# Mutating a minibinder against an AcrR family regulator

The starting design was a 75-residue helical minibinder modelled against an AcrR family DNA-binding transcriptional regulator from Allokutzneria. Nothing here was measured experimentally: structures and binding effects alike are computational predictions.

Target sequence: MTTEPGLRERKKKRTRTALVRAAIALFTEQGYEQTTVAQIAAAADVSTRTFFDHFPTKEDVLFMHATERTELVKHMIESCDGSETPGELLVRVLKENLLTTVWNQDIVSGAVTLRLKLIKTVPAIQAFALQRLLEVEEQLTDALCAAYPDRLTRYEAAVMVGSTIGGILGALRLTVLDHDDPEKVRESLLQAIDVTSRGLRHFDTAASVPLS

Starting binder sequence: MSRRSRLTPEERERGLAFARALREFVREYGRPLGDARVYREMLRINFDLDDDEIEELREVDPELFEELEEFYEEV

Computed backbone of the complex, before any changes:
Amino acid sequence: MTTEPGLRERKKKRTRTALVRAAIALFTEQGYEQTTVAQIAAAADVSTRTFFDHFPTKEDVLFMHATERTELVKHMIESCDGSETPGELLVRVLKENLLTTVWNQDIVSGAVTLRLKLIKTVPAIQAFALQRLLEVEEQLTDALCAAYPDRLTRYEAAVMVGSTIGGILGALRLTVLDHDDPEKVRESLLQAIDVTSRGLRHFDTAASVPLS
Amino acid sequence: MSRRSRLTPEERERGLAFARALREFVREYGRPLGDARVYREMLRINFDLDDDEIEELREVDPELFEELEEFYEEV
């Protein structure tokens, strides 16, 4: 141990970086499905146990920090000061997180570009990404409803979040999966949020009228 | 020489580009979402930066990071 706490964290980061680089290289060279965790660990010069210390599954290498990102989003919603309507807050949270996600060129590699390609071409990765998106959708719904308990029903929160996520999925399917340029992907997703945000204004009033 | 950067030039450029984009985003809304935890976690999560590496970015463009810190200090 050094005199500074950073040595352990730096070694942990180096190992994580090596695993991601090895995984990206192997997925590119031989394909996602043909690549095993054992191969990734060996290429990074670590044990399989060490791999699982960093990543619960092979898929998680492509979605590094997903849990931390979800907790950050919850914190952003929980930290609202009440000055924004539910629709305004949701749009801002999603735009800020989309900014960080797309601008994440992954200091290590082109993981963003590979992830987008694999979502398009590998059913298992598409299923994994969609399941993560549904988890995020549920967590955002819960957080938004809790942040506006007297202004927004759970049904209304679910509709708001689902509409915006649906717009993002639409943009991914038709526009961004044909591009290799992360900046163009970012712009398209921001536009999808802007397009869907008009419907969210329905919920801008205090005590929304039920849609029965 | 003796001040070896802990970041490659590419890593530095991308971290700074993100920090600039975050500044412009916060300027557009007039305030940040959340507190200093949000700002630091965005850098950590999206660029896999530890605290020493974030400090290296701050040293490259101190005015940028002073502005970001002022936005987040009141949370």

The binder's first helix laid Phe25 against target Arg92, Lys95, Glu96 and Leu99. The following loop set Leu33 among target Met76, Arg92 and Val93, and the second helix ran along the target helix bearing Arg69 and Leu72. Beyond that, binder Asp48, Asp52 and Glu53 formed salt bridges with target Arg16, Arg10 and Lys13, respectively. All mutations were made in the binder.

## 1. Gly34→Gln and Asn46→Thr

For Gly34→Gln with Asn46→Thr, the predicted verdict was a large loss, and the starting design stayed. Loop residue Gly34 had only grazed target Ser79, whereas Asn46, on the second helix, had hydrogen-bonded to target Arg69 and Asn104. The variant could not be placed reliably. A shorter, branched threonine may have missed those partners, but losing glycine's flexibility could also have mattered.

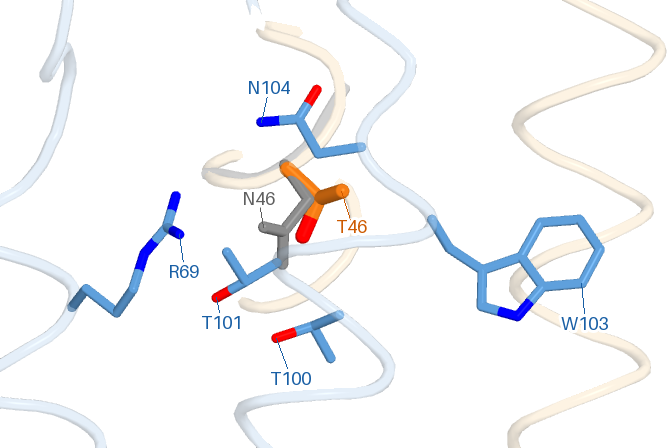
Asn46→Thr laid onto the earlier pose, with the old side chain gray, the new one orange, and target residues including Arg69, Thr100 and Asn104 blue. Throughout, dashed lines are the polar contacts of just the one model drawn; the discussion ignores those that don't recur across predictions.

## 2. Ala21→Glu and Val75→Arg

Against the target, the variant with Ala21→Glu and Val75→Arg was predicted to perform better than the starting design, and both mutations were kept. On the first helix, Ala21 had hardly reached target Trp103. Glutamate hydrogen-bonded to the backbone of target Thr101 and formed a salt bridge with target Arg186, while the terminal Arg75 merely brushed target Ser79. The new polar contacts plausibly outweighed losses elsewhere, including binder Ala17 against target Trp103, although neither mutation was tested alone.

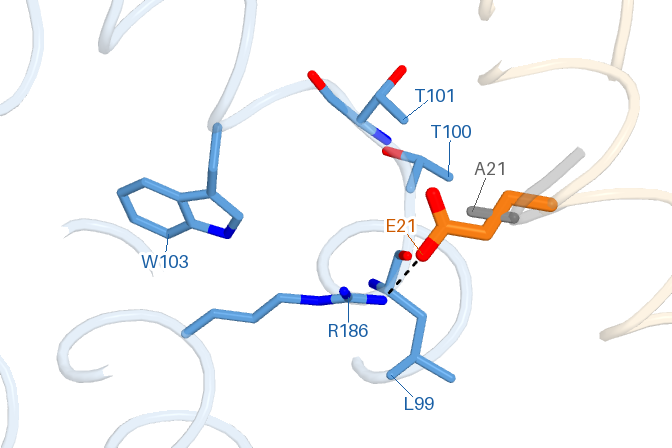
Ala21→Glu with target Thr101, Trp103 and Arg186.

## 3. Met42→Gln

With Met42→Gln, the binder was predicted to hold the target more tightly, and the mutation was carried forward. Methionine, on the second helix, had rested against target Leu72, Met76 and Glu96; glutamine kept only Leu72. That reduced packing does not explain the gain, though a polar amide may be more comfortable near the target's charged Glu96.

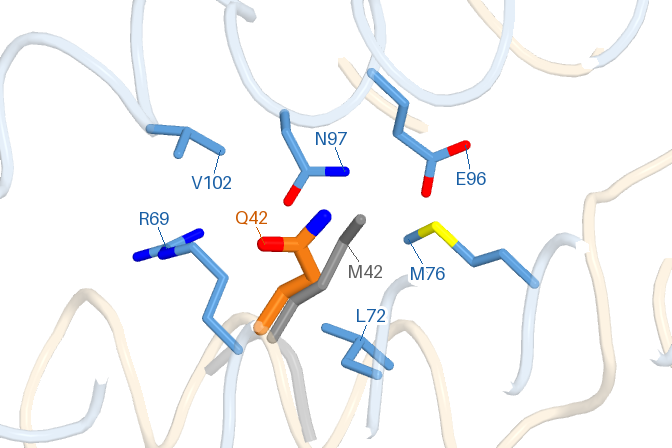
Met42→Gln with target Leu72, Met76, Glu96 and Asn97.

## 4. Asn46→Asp and Leu49→Asp

Modelling suggested that, upon Asn46→Asp and Leu49→Asp, the binder lost much of its affinity, so neither was kept. Asn46 had hydrogen-bonded to target Arg69, and loop residue Leu49 had lightly touched target Lys13. Acids might seem natural partners for those basic residues, yet no dependable pose emerged. Crowding more negative charge around the binder's own Asp48 is one possible cause.

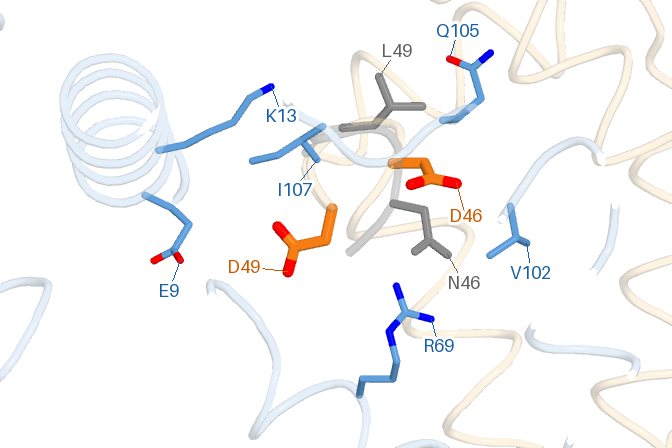
Asn46→Asp and Leu49→Asp laid onto the earlier pose, with target Lys13, Arg69 and Val102.

## 5. Glu21→Phe and Arg31→His

Swapped into the best design so far, Glu21→Phe and Arg31→His severely impaired predicted binding and were dropped. Phenylalanine lay against target Leu99, Thr100 and Trp103 but gave up glutamate's hydrogen bonds to target Thr100 and Thr101. In the loop, histidine hydrogen-bonded to target Arg92 but lost arginine's salt bridge to target Glu84 and hydrogen bond to target Ser83. Extra aromatic packing apparently could not repay the polar losses at one or both sites.

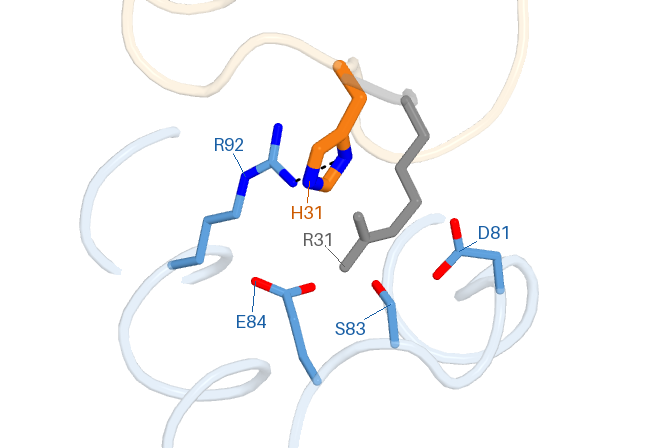
Arg31→His with target Asp81, Ser83, Glu84 and Arg92.

## 6. Arg37→Glu and Leu49→Asp

The model suggested that Arg37→Glu with Leu49→Asp greatly hindered recognition of the target, and the pair was set aside. Position 37, on the second helix, still touched target His75, and Asp49 even gained a salt bridge to target Arg16. However, binder Asp35 lost its hydrogen bond to target His75, and binder Glu53 its salt bridge to target Lys13. Each new acid may have unsettled an acidic neighbour on the binder.

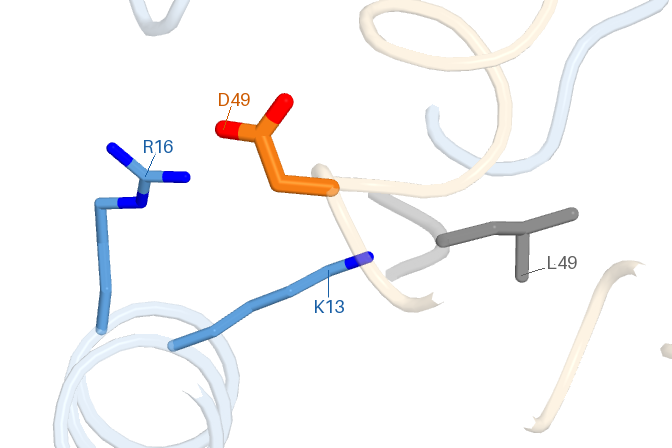
Leu49→Asp with target Lys13 and Arg16, the old binder laid onto the new pose.

## 7. Leu33→Ser

Leu33→Ser came out as a large predicted loss, so leucine stayed. It had nestled against target Met76, Arg92 and Val93. Serine still touched Met76 and hydrogen-bonded to target Arg92 and Glu96, but the Val93 contact disappeared, as did the packing of binder Tyr29 against target Arg92. Because this mutation came alone, it argues fairly directly that the site favors nonpolar bulk over additional hydrogen bonds.

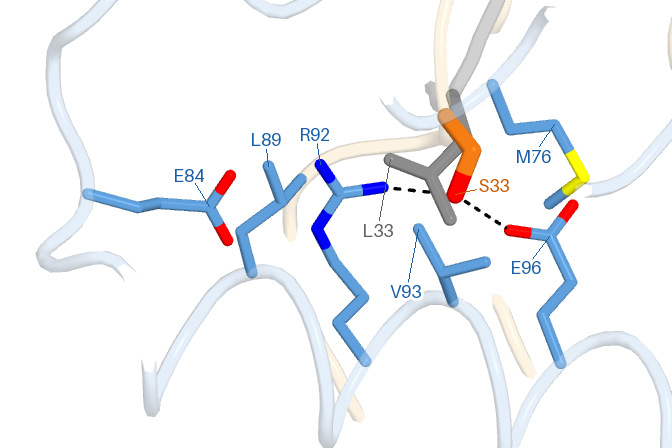
Leu33→Ser with target Met76, Arg92, Val93 and Glu96.

## 8. Ile45→Met and Glu53→Leu

The variant carrying Ile45→Met and Glu53→Leu was computed to perform worse than the best design so far and was not retained. On the second helix, methionine met the same target residues as isoleucine: His65, Glu68, Arg69 and Leu72. On the third, leucine gave up the salt bridge to target Lys13, and binder Asp48 also lost its hold on that lysine. Releasing the lysine is the more visible explanation, though a cost from the more flexible methionine cannot be excluded.

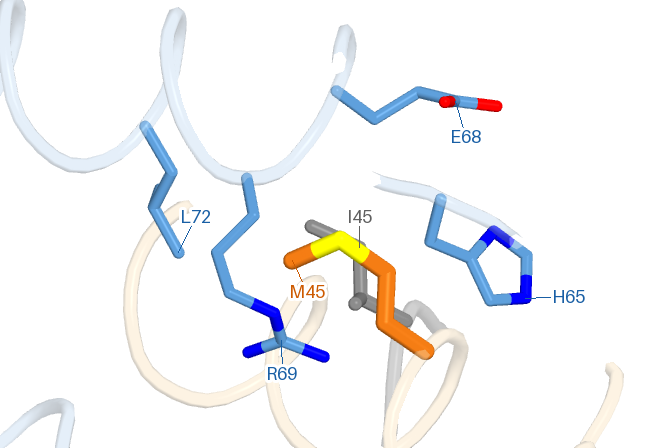
Ile45→Met with target His65, Glu68, Arg69 and Leu72.

## 9. Arg31→Ala and Val38→Ser

With Arg31→Ala and Val38→Ser, the binder was expected to bind far more loosely, and both were discarded. Arg31 had engaged target Ser83 and Glu84, while Val38, on the second helix, had covered target Leu72 and Met76. The modelled complex was too uncertain to read new contacts from. Removing a salt bridge and a hydrophobic contact together probably weakened the middle of the interface, in unknown shares.

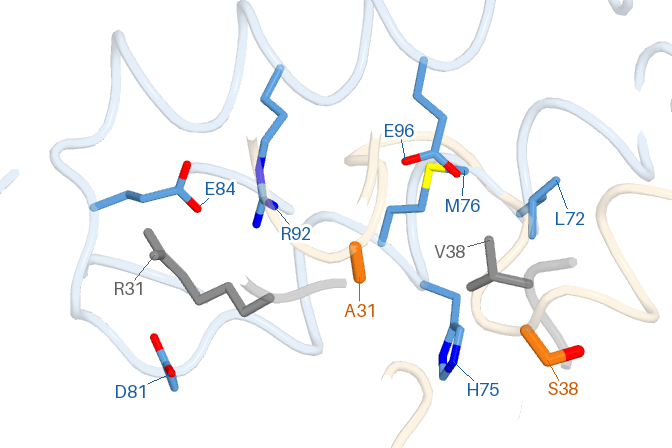
Arg31→Ala and Val38→Ser laid onto the earlier pose, with target Leu72, Met76, Glu84 and Arg92.

## 10. Glu21→Ala and Ile45→Leu

Upon Glu21→Ala and Ile45→Leu, modelled affinity fell sharply, leaving the best design so far unchanged. Leucine preserved all of isoleucine's partners. Alanine, in contrast, surrendered the hydrogen bonds to target Thr100 and Thr101 and only skimmed target Leu99. Together with variants 2 and 5, this points to Glu21 as valuable, although each of those comparisons involved a second mutation.

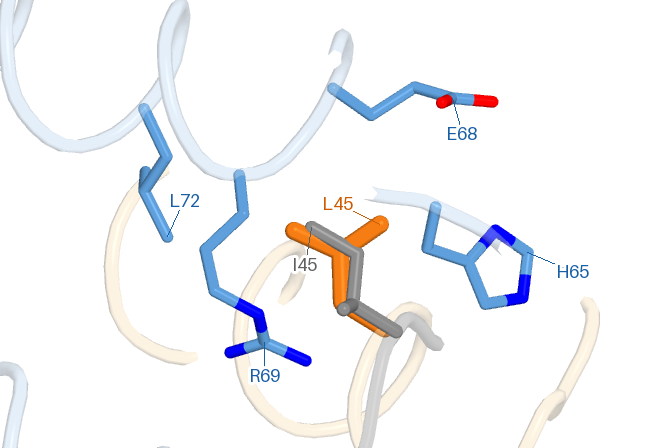
Ile45→Leu with target His65, Glu68, Arg69 and Leu72.

## 11. Leu33→Arg and Ile45→Arg

Introduced together, Leu33→Arg and Ile45→Arg badly impaired computed binding and were rejected. Leu33 had sat against target Met76 and Val93, and Ile45 against target Leu72 and Arg69. No convincing arrangement of the complex was found. Both sites lie beside a target arginine, Arg92 and Arg69 respectively, so charge repulsion may have compounded the loss of nonpolar packing.

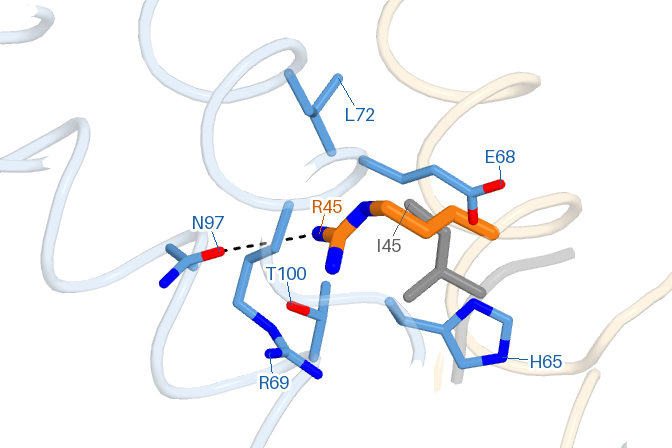
Ile45→Arg with target His65, Glu68, Arg69 and Leu72.

## 12. Val26→Ile and Glu41→Gln

The model suggested that Val26→Ile with Glu41→Gln enhanced recognition of the target, and this became the best design so far. Position 26, on the first helix, had no persistent target contact before or after, and position 41, on the second, stayed against target Leu72. Elsewhere, binder Glu21 gained a hydrogen bond to target Thr100, and binder Phe47 reached target Val102. Isoleucine may have adjusted the binder's internal packing, or a neutral amide may suit the target's leucine better than a charge.

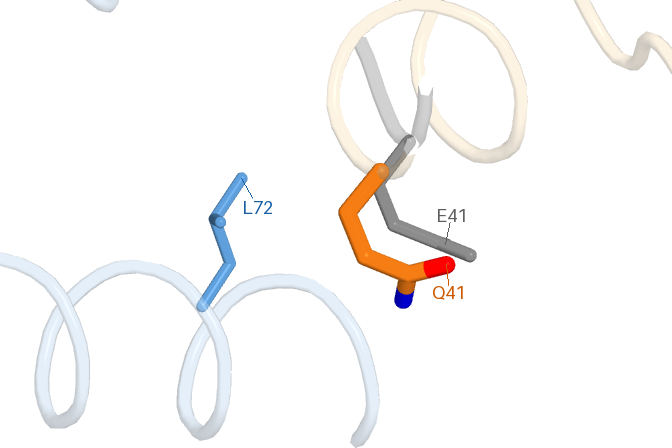
Glu41→Gln with target Leu72.

## 13. Gln41→Arg

For Gln41→Arg, the computed verdict was a loss, and glutamine remained. Both side chains leaned on target Leu72, so the contacts offer no explanation. Taken with the previous variant, the result is consistent with a preference for an uncharged residue beside this nonpolar surface.

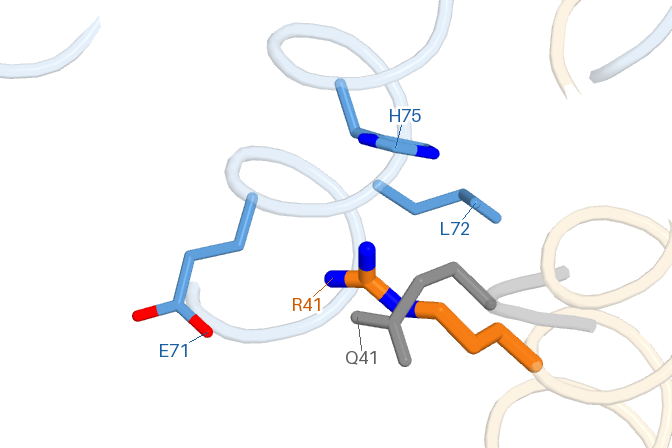
Gln41→Arg with target Glu71, Leu72 and His75.

## 14. Leu22→Ala

The Leu22→Ala variant was predicted to fare far worse than the best design so far and was dropped. Leucine, on the first helix, had pressed against target Glu96, whereas alanine made no lasting contact. The effect spread: binder Phe18 and Glu21 both left target Leu99, and Glu21 lost its hydrogen bond to the backbone of target Thr100. Leu22 therefore seems to have braced this stretch of helix against the target.

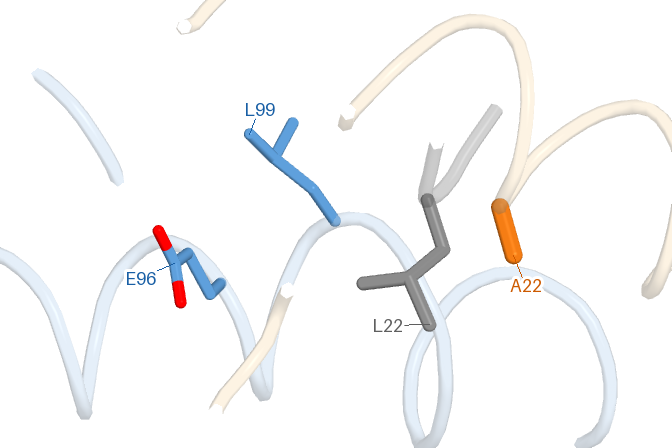
Leu22→Ala with target Glu96 and Leu99.

## 15. Phe25→Arg and Gln42→Tyr

With Phe25→Arg and Gln42→Tyr, predicted binding was much looser, and neither went forward. Arginine exchanged phenylalanine's broad packing for a salt bridge to target Glu96 and a hydrogen bond to target Thr100. Tyrosine touched target Leu72, Met76, Glu96 and Thr100 but lacked the hydrogen bond that Gln42 by then made to Glu96. The binder also shifted on the target, suggesting that the new contacts came at the expense of the overall fit.

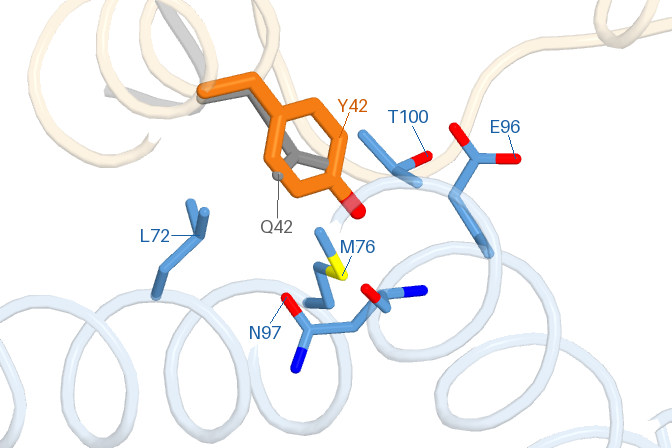
Gln42→Tyr with target Leu72, Met76, Glu96 and Thr100.

## 16. Gly34→Tyr and Asp48→Glu

Modelling suggested that Gly34→Tyr with Asp48→Glu cost the binder a great deal of affinity, so both were left out. Gly34 had made only glancing contact with target Ser79, while loop residue Asp48 had lain against target Lys13 and made a backbone hydrogen bond to it. The variant gave no trustworthy pose. As in variant 1, replacing glycine may have strained its loop, but the longer acid could also have contributed.

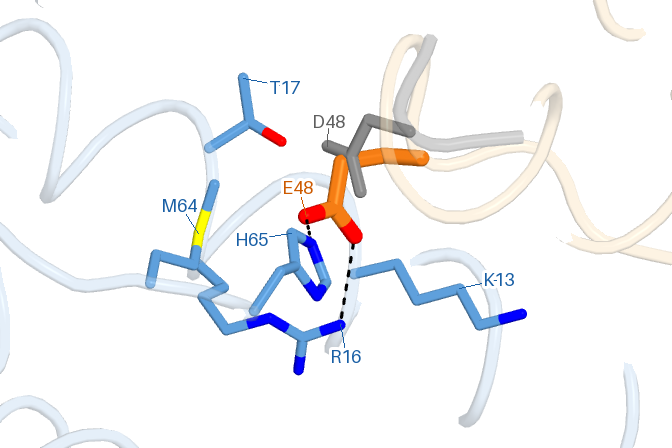
Asp48→Glu with target Lys13, Arg16 and Thr17.

## The resulting design

The overall best was variant 12, which carried Ala21→Glu, Val26→Ile, Glu41→Gln, Met42→Gln and Val75→Arg. It was predicted to bind far better than the starting design, with a confidently modelled interface.

Final binder sequence: MSRRSRLTPEERERGLAFARELREFIREYGRPLGDARVYRQQLRINFDLDDDEIEELREVDPELFEELEEFYEER

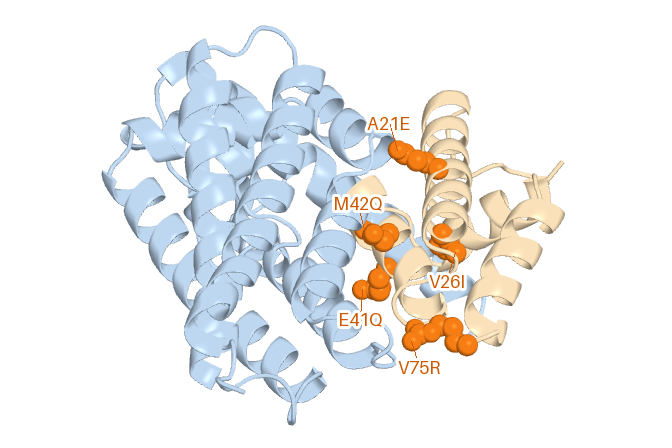
The whole final complex, with the target pale blue, the binder pale orange and the side chains that differ from the start as orange spheres.

## What this target wants from a binder

The predictions favor a nonpolar centre. The clearest evidence was for binder Leu33, against target Met76 and Val93, and binder Leu22, against target Glu96, since shrinking either alone was very costly. Binder Phe25, Val38 and Ile45 extended that packing and also look worth keeping, although they were changed only in pairs.

Around this centre, the predictions favor well-placed polar groups: glutamate at binder position 21 for target Thr100 and Thr101, arginine at 31 for target Ser83 and Glu84, asparagine at 46 for target Arg69, and the existing acids at 48 and 53 for target Lys13. These assignments also rest on paired mutations. Beside target Leu72, single mutations favored glutamine over arginine at binder position 41 and over methionine at 42.

The models argue against putting small polar or charged residues into the nonpolar centre and, more tentatively, against replacing binder Gly34 or adding acids around binder Asp48. A new salt bridge or hydrogen bond was not enough to improve predicted binding in variants 6, 7 and 15, where established contacts gave way as it formed.